Editing an antibody against copper resistance protein C

The target is copper resistance signal peptide protein C from Oxalobacteraceae, possibly a single domain of it. The site spans several strands and neighbouring loops.

Target: MFNIRNIRQIGVAALVTLVATSAFAHPSLVESTPKDNSEGPAPAKIELRFSENLTKQFSGANLIMAEMPGMGAMKMAAKIGGTDDPKVMVLTPNQPLTPGKYNVEWRAVSTDTHPITGKITFTVK

Starting antibody Fv: VH: QVQLQQSGPRLVRPSQTLSLTCAISGDSVSSTSSVWSWIRQSPSRGLEWLGRTYYASEWSNDYAVSVKSRITVNPDTSRNQFTLQLNSVTPEDTALYYCARGENHVIPTHFDYWGQGTLVTVSS VL: QSALTQPASVSGSPGQSITISCTGTSSDVARMAFASWYQQHPDKAPKVLLYDATKRASGVSSRFSGSKSGNTASLTISGLQAEDQADYHCSSLADRNTFVFGGGTKLTVL

The predicted pose of the binder on its target:
């Protein structure tokens, strides 16, 4: 039963593979500092590197301290900037981060593409 | 349900300060999920965003370049409201003024709740 | 002055579809992904219809739809009804922290 479906699906999969390559224009997060799901010391800045040049003017992120017992989740004030590399977005917290779990919710926009959102999480010890 | 109720004087003399208040129900002015804006409307300029205030571990403001030197938007957490002050008004500041809420996610992009509007006339 | 250009007026008959455009400058393709649309009846506050170019606000009829192509966002109203007669405004970011509105479009339903 699977052999007959596999033979026919192989032919169809070749056509689907060609269609899938047309979606590569979306900006994606390539790496971050701190790394996603990492633990470490409080960062002085948070760097997000994307697969494409950002439209810096319309790209951004929020830094959020995650909910704790007795305290709701809290958006943290941070300055949004960049580097000489147009693929990099930098968040600089206005105050040193205290120990706890943090989320960075980002939105990346490149020329002629649909905006993409995502999140990283890190823990400050 | 979120509701925005505006108040303030409707007549202001040139060179004086225009002051308006927006009272909030169904949300908190200090909510980290919300951004609080002032927008005005006139026949000559249409809708014009003026500025905002929002809380993210501290209070922050952003203002339109056209009014940046004259505008202040302040929260009042004890009364759950926010205010507009526009200094040194001229007749060109005559407009219908709205307060509005936006979502404070990554980048606020729209205004989902609006006050009823206050027509402010600046004349002698 | 507005950086977003809308037609001053459009008209249509009940049951028809109409499209209202909102065009930025040629360098503004990225920001049109954040276009929002507002309906304003006489003597009423604006009401959000669409945001992020294509997403409908809560409670807004599926007769209202949005699209984006290049530096132009578009609002399409299908199955025109008399109560759709109103002013329509587009808005987008001027930058990540500030906003701009188009000049507005008066829709007449004949």
């Amino acid at each position: 039963m699977f052999n007959i479906r596999n033979i026919r699906q192989i032919g169809v999969a070749a056509l689907v593979t060609l269609v899938a390559t047309s979606a590569f224009a979306h900006p994606s997060l390539v790496e971050s500092t701190p790394k996603d799901n990492s633990e470490g010391p409080a960062p002085a800045k948070i760097e997000l590197r994307f697969s494409e040049n950002l439209t810096k003017q319309f790209s951004g992120a929020n830094l959020i301290m995650a909910e704790m017992p007795g305290m709701g989740a809290m958006k943290m004030a941070a300055k949004i900037g960049g580097t000489d590399d147009p693929k990099v977005m930098v968040l600089t917290p206005n105050q040193p981060l205290t120990p706890g779990k943090y989320n960075v919710e980002w939105r990346a926009v490149s020329t002629d593409t649909h905006p993409i959102t995502g999140k990283i999480t890190f823990t400050v010890k | 349900q979120v509701q925005l109720q505006q108040s303030g004087p409707r007549l202001v003399r040139p060179s004086q300060t225009l002051s308006l208040t927006c009272a909030i129900s169904g949300d908190s002015v200090s909510s980290t999920s919300s951004v609080w804006s002032w927008i005005r409307q006139s026949p000559s300029r249409g809708l014009e965003w003026l500025g905002r205030t929002y809380y993210a571990s501290e209070w922050s403001n952003d203002y339109a370049v056209s009014v940046k030197s004259r505008i202040t938007v302040n929260p009042d957490t004890s009364r759950n409201q926010f205010t507009l002050q526009l200094n040194s008004v001229t007749p060109e500041d005559t407009a219908l003024y709205y307060c509005a809420r936006g979502e404070n996610h990554v980048i606020p992009t729209h205004f989902d709740y609006w006050g009823q509007g206050t027509l402010v006339t600046v004349s002698s | 002055q507005s950086a977003l250009t809308q037609p001053a007026s459009v008209s249509g008959s009940p049951g028809q579809s109409i499209t209202i455009s909102c065009t930025g400058t040629s360098s503004d393709v990225a920001r049109m992904a954040f276009a929002s649309w507002y309906q304003q009846h006489p003597d009423k506050a604006p009401k959000v219809l669409l945001y992020d170019a294509t997403k409908r606000a809560s409670g807004v009829s599926s007769r209202f739809s949005g699209s984006k192509s290049g530096n132009t966002a578009s609002l399409t109203i299908s199955g025109l009804q008399a109560e759709d007669q109103a002013d329509y405004h587009c808005s987008s970011l001027a930058d990540r922290n500030t906003f701009v509105f188009g000049g507005g479009t008066k829709l007449t339903v004949l």

Antibody residues carry H: for heavy or L: for light and are numbered sequentially along each chain; target residues have no prefix. Initially, CDR-H2 lies along Lys75 to Ala77, CDR-H3 reaches Ser59 to Asn62 and Arg107, and the light chain gathers around Phe58. All structures and binding effects here come from computation, not measurement.

If H:Ala56 to Ser and L:Arg96 to Pro are made together, is binding stronger or weaker?

Prediction: Weaker. H:Ala56 originally touches Lys75 and pairs backbones with Ala77, while L:Arg96 hydrogen-bonds to the backbone of Lys56, Gln57 and Ser59 and rests against Ile80. The variant cannot be placed reliably, so its contacts are unknown. The starting design remains the current lead.

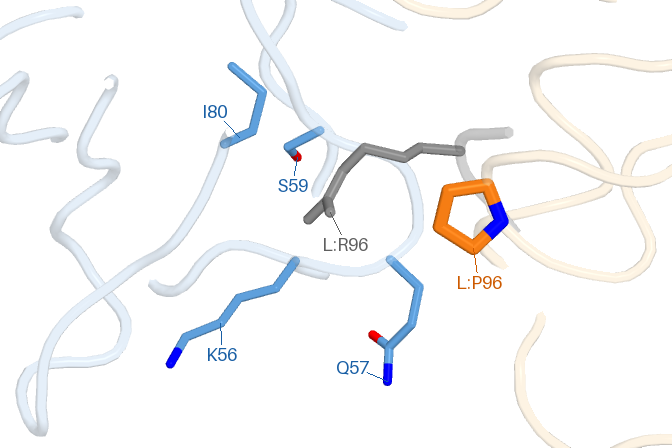
L:Arg96 to Pro, with the old side chain gray, the new one orange, and target Lys56, Gln57, Ser59 and Ile80 blue. Here and below, any dashes link polar atoms that lie close in one sampled model; the text goes by what most predictions agree on, which may be fewer bonds.

Do H:Val106 to Lys and L:Phe34 to Tyr weaken binding?

Prediction: Yes, they weaken it. The valine sits against Gly60, Ala61, Glu105 and Arg107, the phenylalanine against Phe58, Arg107, Val109 and Pro115. No dependable pose emerges. A long, positive lysine may fit poorly beside Arg107, but this trial cannot separate the edits.

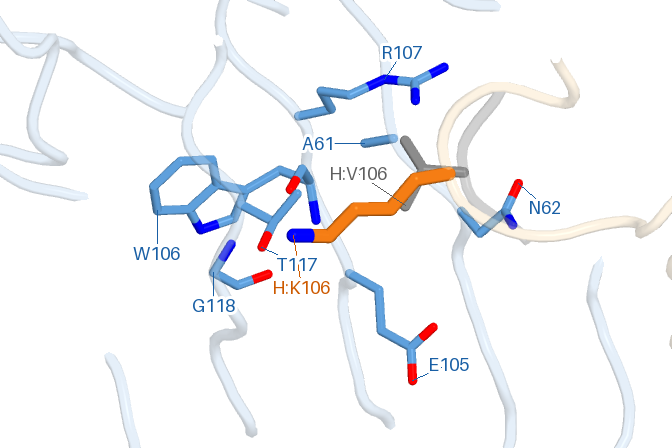
H:Val106 to Lys, overlaid on the earlier pose near Ala61, Glu105 and Arg107.

What does L:Arg96 to Thr do to binding?

Prediction: Binding weakens. The new pose is uncertain, but this lone edit shows that the position matters. Threonine is probably too short to reproduce arginine's contacts from Lys56 to Ile80.

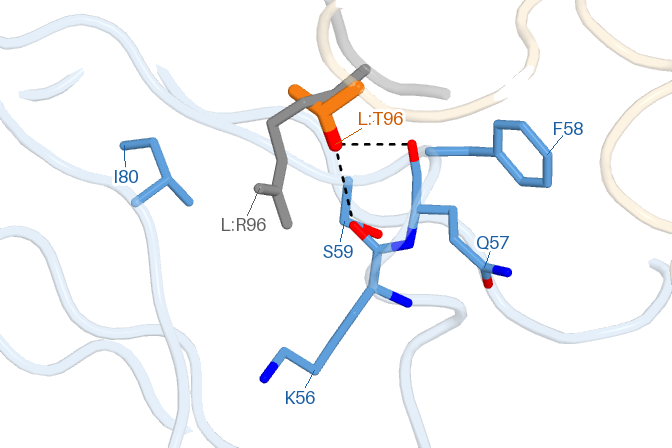
L:Arg96 to Thr beside Lys56, Gln57, Ser59 and Ile80.

With L:Arg31 to Glu and L:Phe34 to Leu, would you expect stronger or weaker binding?

Prediction: Weaker. Both original residues lie against Phe58. Disturbing that packing is a plausible cause, though the variant has no trustworthy pose to confirm it.

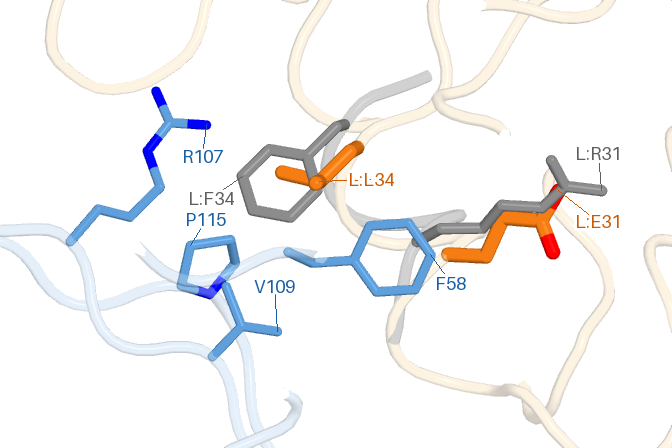
L:Arg31 to Glu and L:Phe34 to Leu near Phe58, Arg107, Val109 and Pro115.

Does H:Ala56 to Gln make a weaker binder?

Prediction: No, binding is about unchanged. Glutamine keeps alanine's contacts and adds a hydrogen bond to Asn62, while Lys75 trades a bond with H:Asn104 for one with H:Thr32. The larger residue seems to fit without benefit and is not kept.

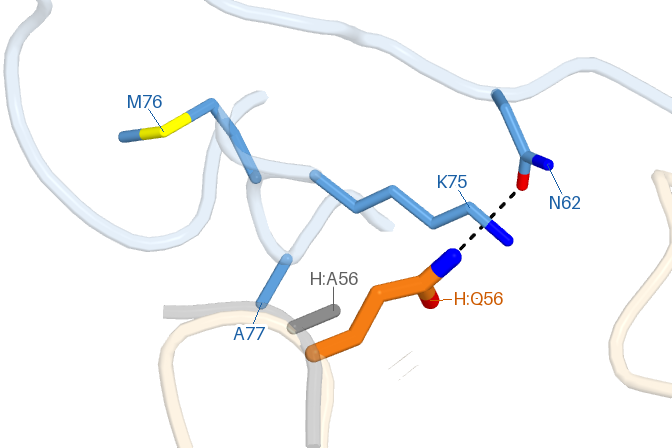
H:Ala56 to Gln with Asn62, Lys75 and Ala77.

How does H:Tyr54 to Ser affect binding?

Prediction: Binding strengthens. Neither residue touches the target steadily, so the contacts do not explain the gain. Removing the ring might help CDR-H2 settle. This variant becomes the current lead.

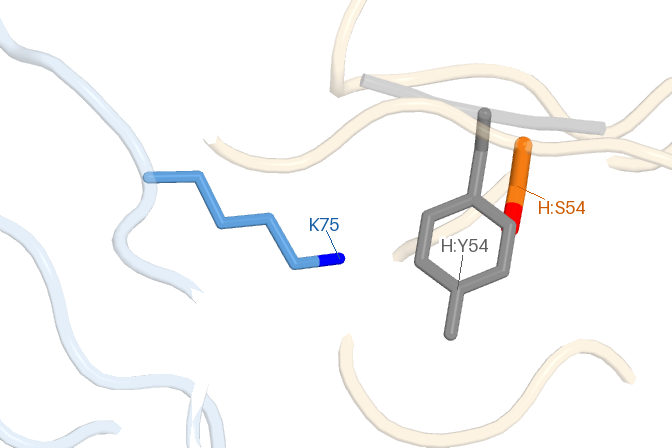
H:Tyr54 to Ser, shown with Lys75.

If H:Ser57 to Ile is made, is the result stronger or weaker?

Prediction: Much weaker. Serine hydrogen-bonds to the backbone of Lys75 and Ala77 and nestles against Met76. The variant's placement is unclear, but a branched side chain without a hydroxyl probably disrupts this close approach.

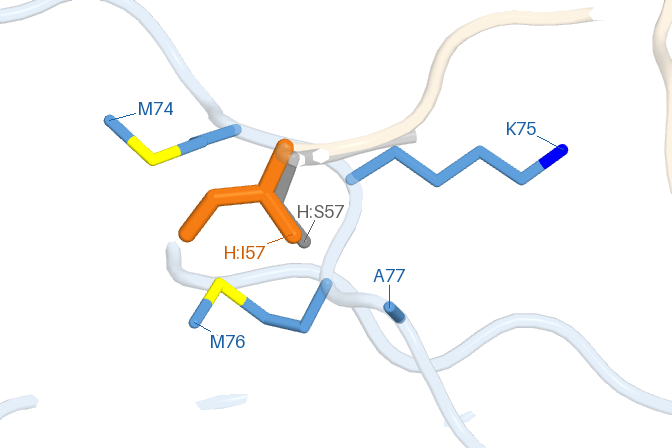
H:Ser57 to Ile alongside Met74 through Ala77.

Do H:Thr32 to Asp and L:Phe34 to Tyr weaken binding?

Prediction: No, they strengthen it. Where threonine only leans on Lys75, aspartate adds hydrogen bonds and brings a complementary charge. Tyrosine gives up Pro115 but keeps the ring's other contacts and bonds to the Phe58 backbone, presumably through its hydroxyl. H:Ile107 loses contact with Phe58. Either edit could drive the gain, and both join the current lead.

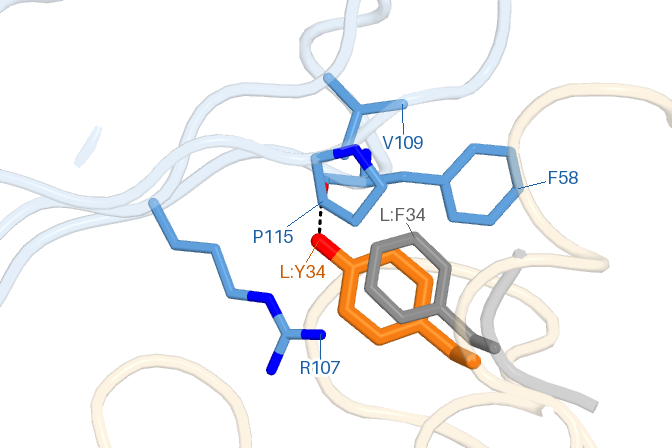
L:Phe34 to Tyr among Phe58, Arg107, Val109 and Pro115.

What consequence does L:Arg31 to Ile have?

Prediction: Essentially none for binding. Arginine touches Phe58, whereas isoleucine makes no lasting contact, suggesting that this interaction is dispensable. The edit is not kept.

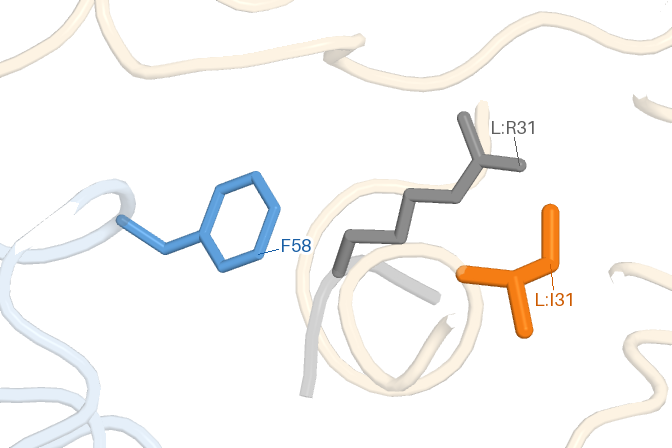
L:Arg31 to Ile, shown with Phe58.

Would H:Thr109 to Asn with L:Arg96 to Tyr give stronger or weaker binding?

Prediction: Much weaker. H:Thr109 only grazes Arg107, so replacing the extensively bonded L:Arg96 with a rigid ring is the likelier cause. No reliable pose is available to check this.

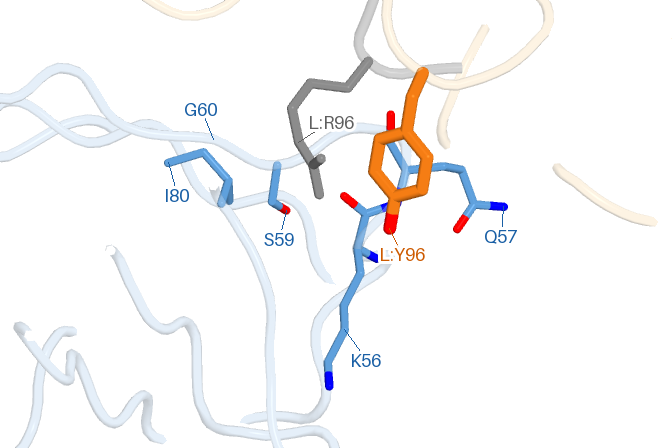
L:Arg96 to Tyr near Lys56, Gln57, Ser59 and Ile80.

Do L:Tyr34 to Thr and L:Asp95 to Asn make a weaker binder?

Prediction: Yes, weaker. Threonine still touches Phe58 but loses the backbone bond and the packing against Arg107 and Val109. H:Ile107 picks up Arg107, while CDR-H2 loses contacts with Ala77 and Asn94. Either residue at L:95 merely brushes Gln57 and Phe58, so the missing ring probably matters more.

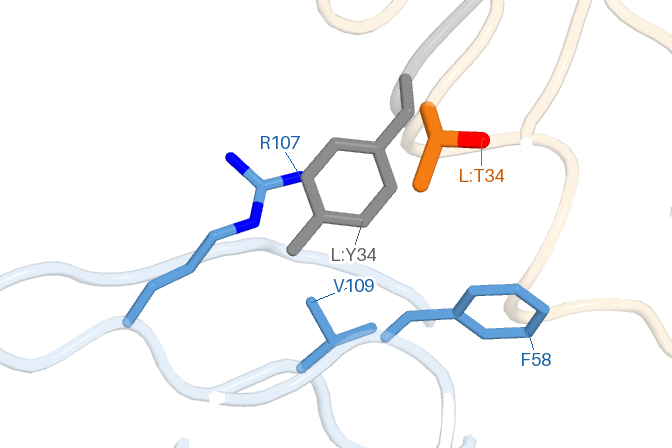
L:Tyr34 to Thr with Phe58, Arg107 and Val109.

What do H:Asn104 to Asp and L:Phe99 to Tyr do to binding?

Prediction: Binding strengthens. At H:104, a backbone hydrogen bond to Lys75 gives way to a salt bridge. H:Ser57 gains packing against Met76 and H:His105 a backbone bond to Arg107, while H:Val106 leaves Gly60. Neither residue at L:99 holds a target contact, making charge pairing the likelier, though unproven, explanation. Both edits enter the current lead.

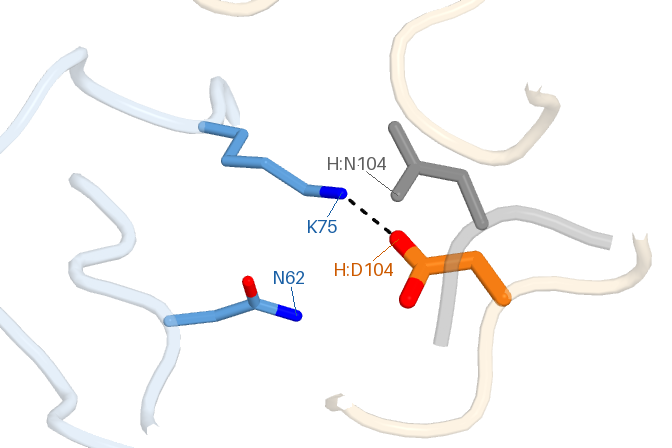
H:Asn104 to Asp beside Asn62 and Lys75.

With H:Asp32 to Tyr and H:Ser57 to Gly, is binding stronger or weaker?

Prediction: Weaker. Tyrosine lies against Ala73 and Lys75 without aspartate's hydrogen bonds. Glycine retains the backbone pairing with Lys75 but loses Met76 and Ala77. Both edits remove polar contacts, so both may contribute.

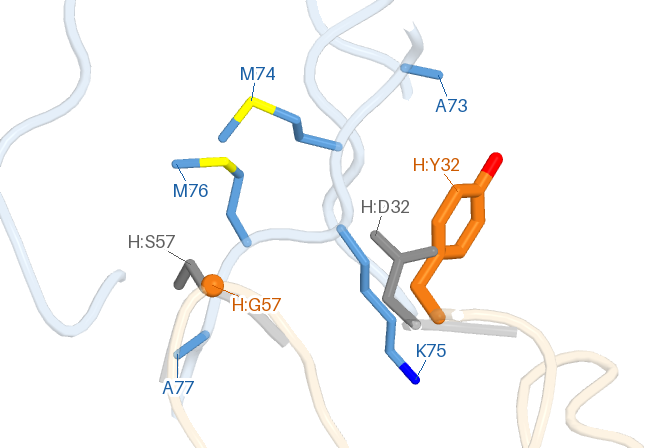
H:Asp32 to Tyr and H:Ser57 to Gly along Ala73 through Ala77.

Do H:Ser57 to Met and L:Asp28 to Met weaken binding?

Prediction: Yes, greatly. H:Met57 touches Met74, Met76 and Ala77 but forms none of serine's hydrogen bonds, and L:Met28 loses faint contacts with Thr55 and Phe58. Greasy packing at H:57 appears a poor substitute for bonding to the target's backbone.

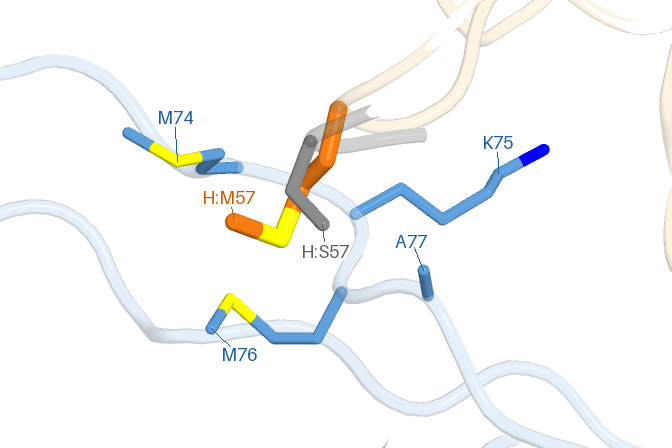
H:Ser57 to Met beside Met74 through Ala77.

How do H:Ser57 to Thr and H:Asp104 to Pro affect binding?

Prediction: Binding weakens. Threonine keeps the Ala77 bond and reaches Met74 but loses the backbone pairing with Lys75. Proline forfeits the salt bridge, and the H:His105 bond to Arg107 disappears. A looser hold on Lys75 from both positions may explain the result.

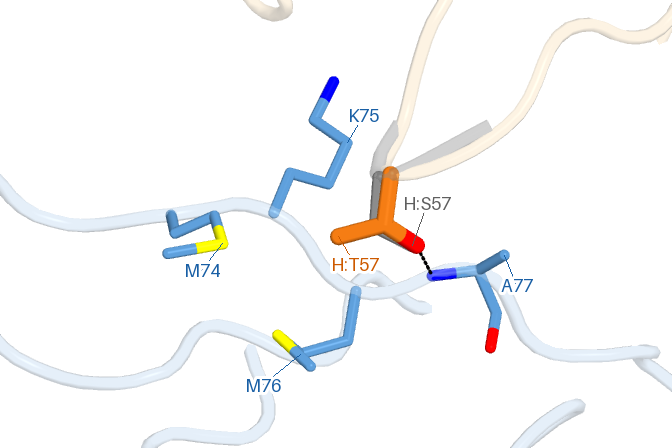
H:Ser57 to Thr near Met74 through Ala77.

Would H:Ala56 to Ser with H:Ile107 to Tyr bind more strongly or more weakly?

Prediction: Far more weakly. Serine preserves alanine's contacts. Tyrosine gains bonds to the Gln57 and Ser59 backbone and touches Phe58, but abandons isoleucine's packing against Arg107. H:His105 also loses Arg107, H:Ser57 loses Met76 and L:Ala30 loses Val109. The bulky ring may win its new bonds by displacing the wider interface.

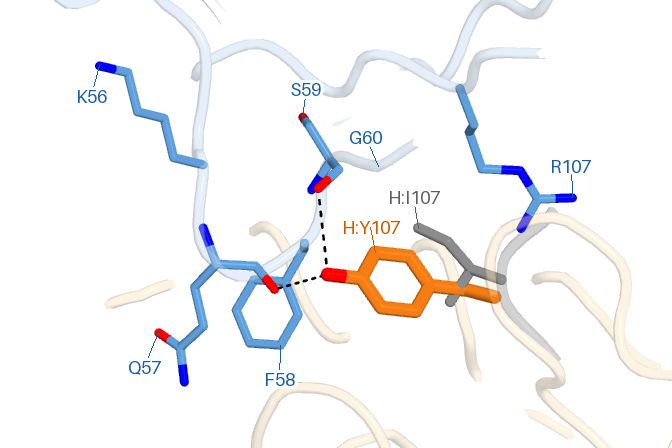
H:Ile107 to Tyr with Gln57, Phe58, Ser59, Gly60 and Arg107.

Do L:Asp52 to Tyr and L:Arg96 to Gly make a weaker binder?

Prediction: Yes, much weaker. Tyrosine replaces a salt bridge to Arg107 with simple packing, and glycine keeps none of arginine's contacts. Both losses probably count, and new packing elsewhere against Phe58 and Gly60 does not compensate.

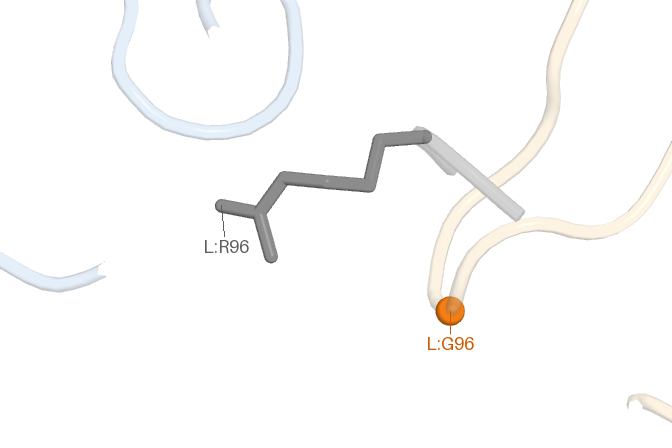
L:Arg96 to Gly, with the old binder overlaid on the new pose and no target residue near enough to draw.

The best design overall carries H:Thr32 to Asp, H:Tyr54 to Ser, H:Asn104 to Asp, L:Phe34 to Tyr and L:Phe99 to Tyr. It is predicted to bind far better than the start, with moderate confidence in the modelled interface.

Final design: VH: QVQLQQSGPRLVRPSQTLSLTCAISGDSVSSDSSVWSWIRQSPSRGLEWLGRTSYASEWSNDYAVSVKSRITVNPDTSRNQFTLQLNSVTPEDTALYYCARGEDHVIPTHFDYWGQGTLVTVSS VL: QSALTQPASVSGSPGQSITISCTGTSSDVARMAYASWYQQHPDKAPKVLLYDATKRASGVSSRFSGSKSGNTASLTISGLQAEDQADYHCSSLADRNTYVFGGGTKLTVL

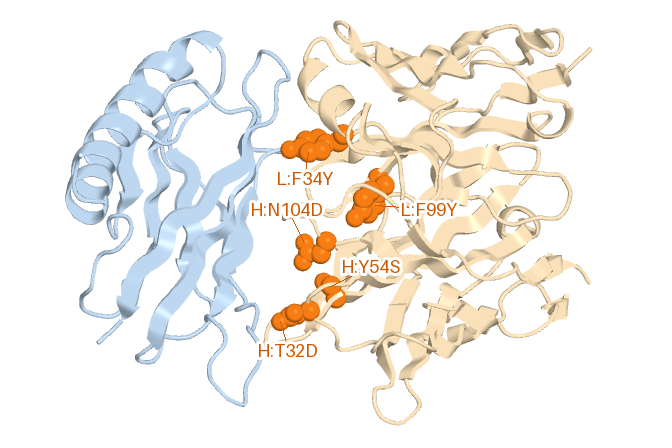
The final complex, with the target pale blue, the binder pale orange and side chains that differ from the start as orange spheres.

What does this target want from a binder?

The predictions favor acidic partners for its positive residues: H:Asp32 and H:Asp104 around Lys75, and L:Asp52 against Arg107. They also favor hydrogen bonds to its backbone, from a long arginine at L:96, a small serine at H:57 and a tyrosine at L:34, whose ring also meets Phe58 and Arg107. Compact hydrophobic residues suit H:106 and H:107, and serine is preferred to tyrosine at H:54. Among these preferences, only those at H:54, H:57 and L:96 have support from single edits.

The predictions argue against enlarging or removing the H:57 side chain, replacing L:Arg96, dropping the L:34 ring, or placing lysine at H:106 or tyrosine at H:107. New contacts appear to offer little when they cost existing backbone bonds or salt bridges.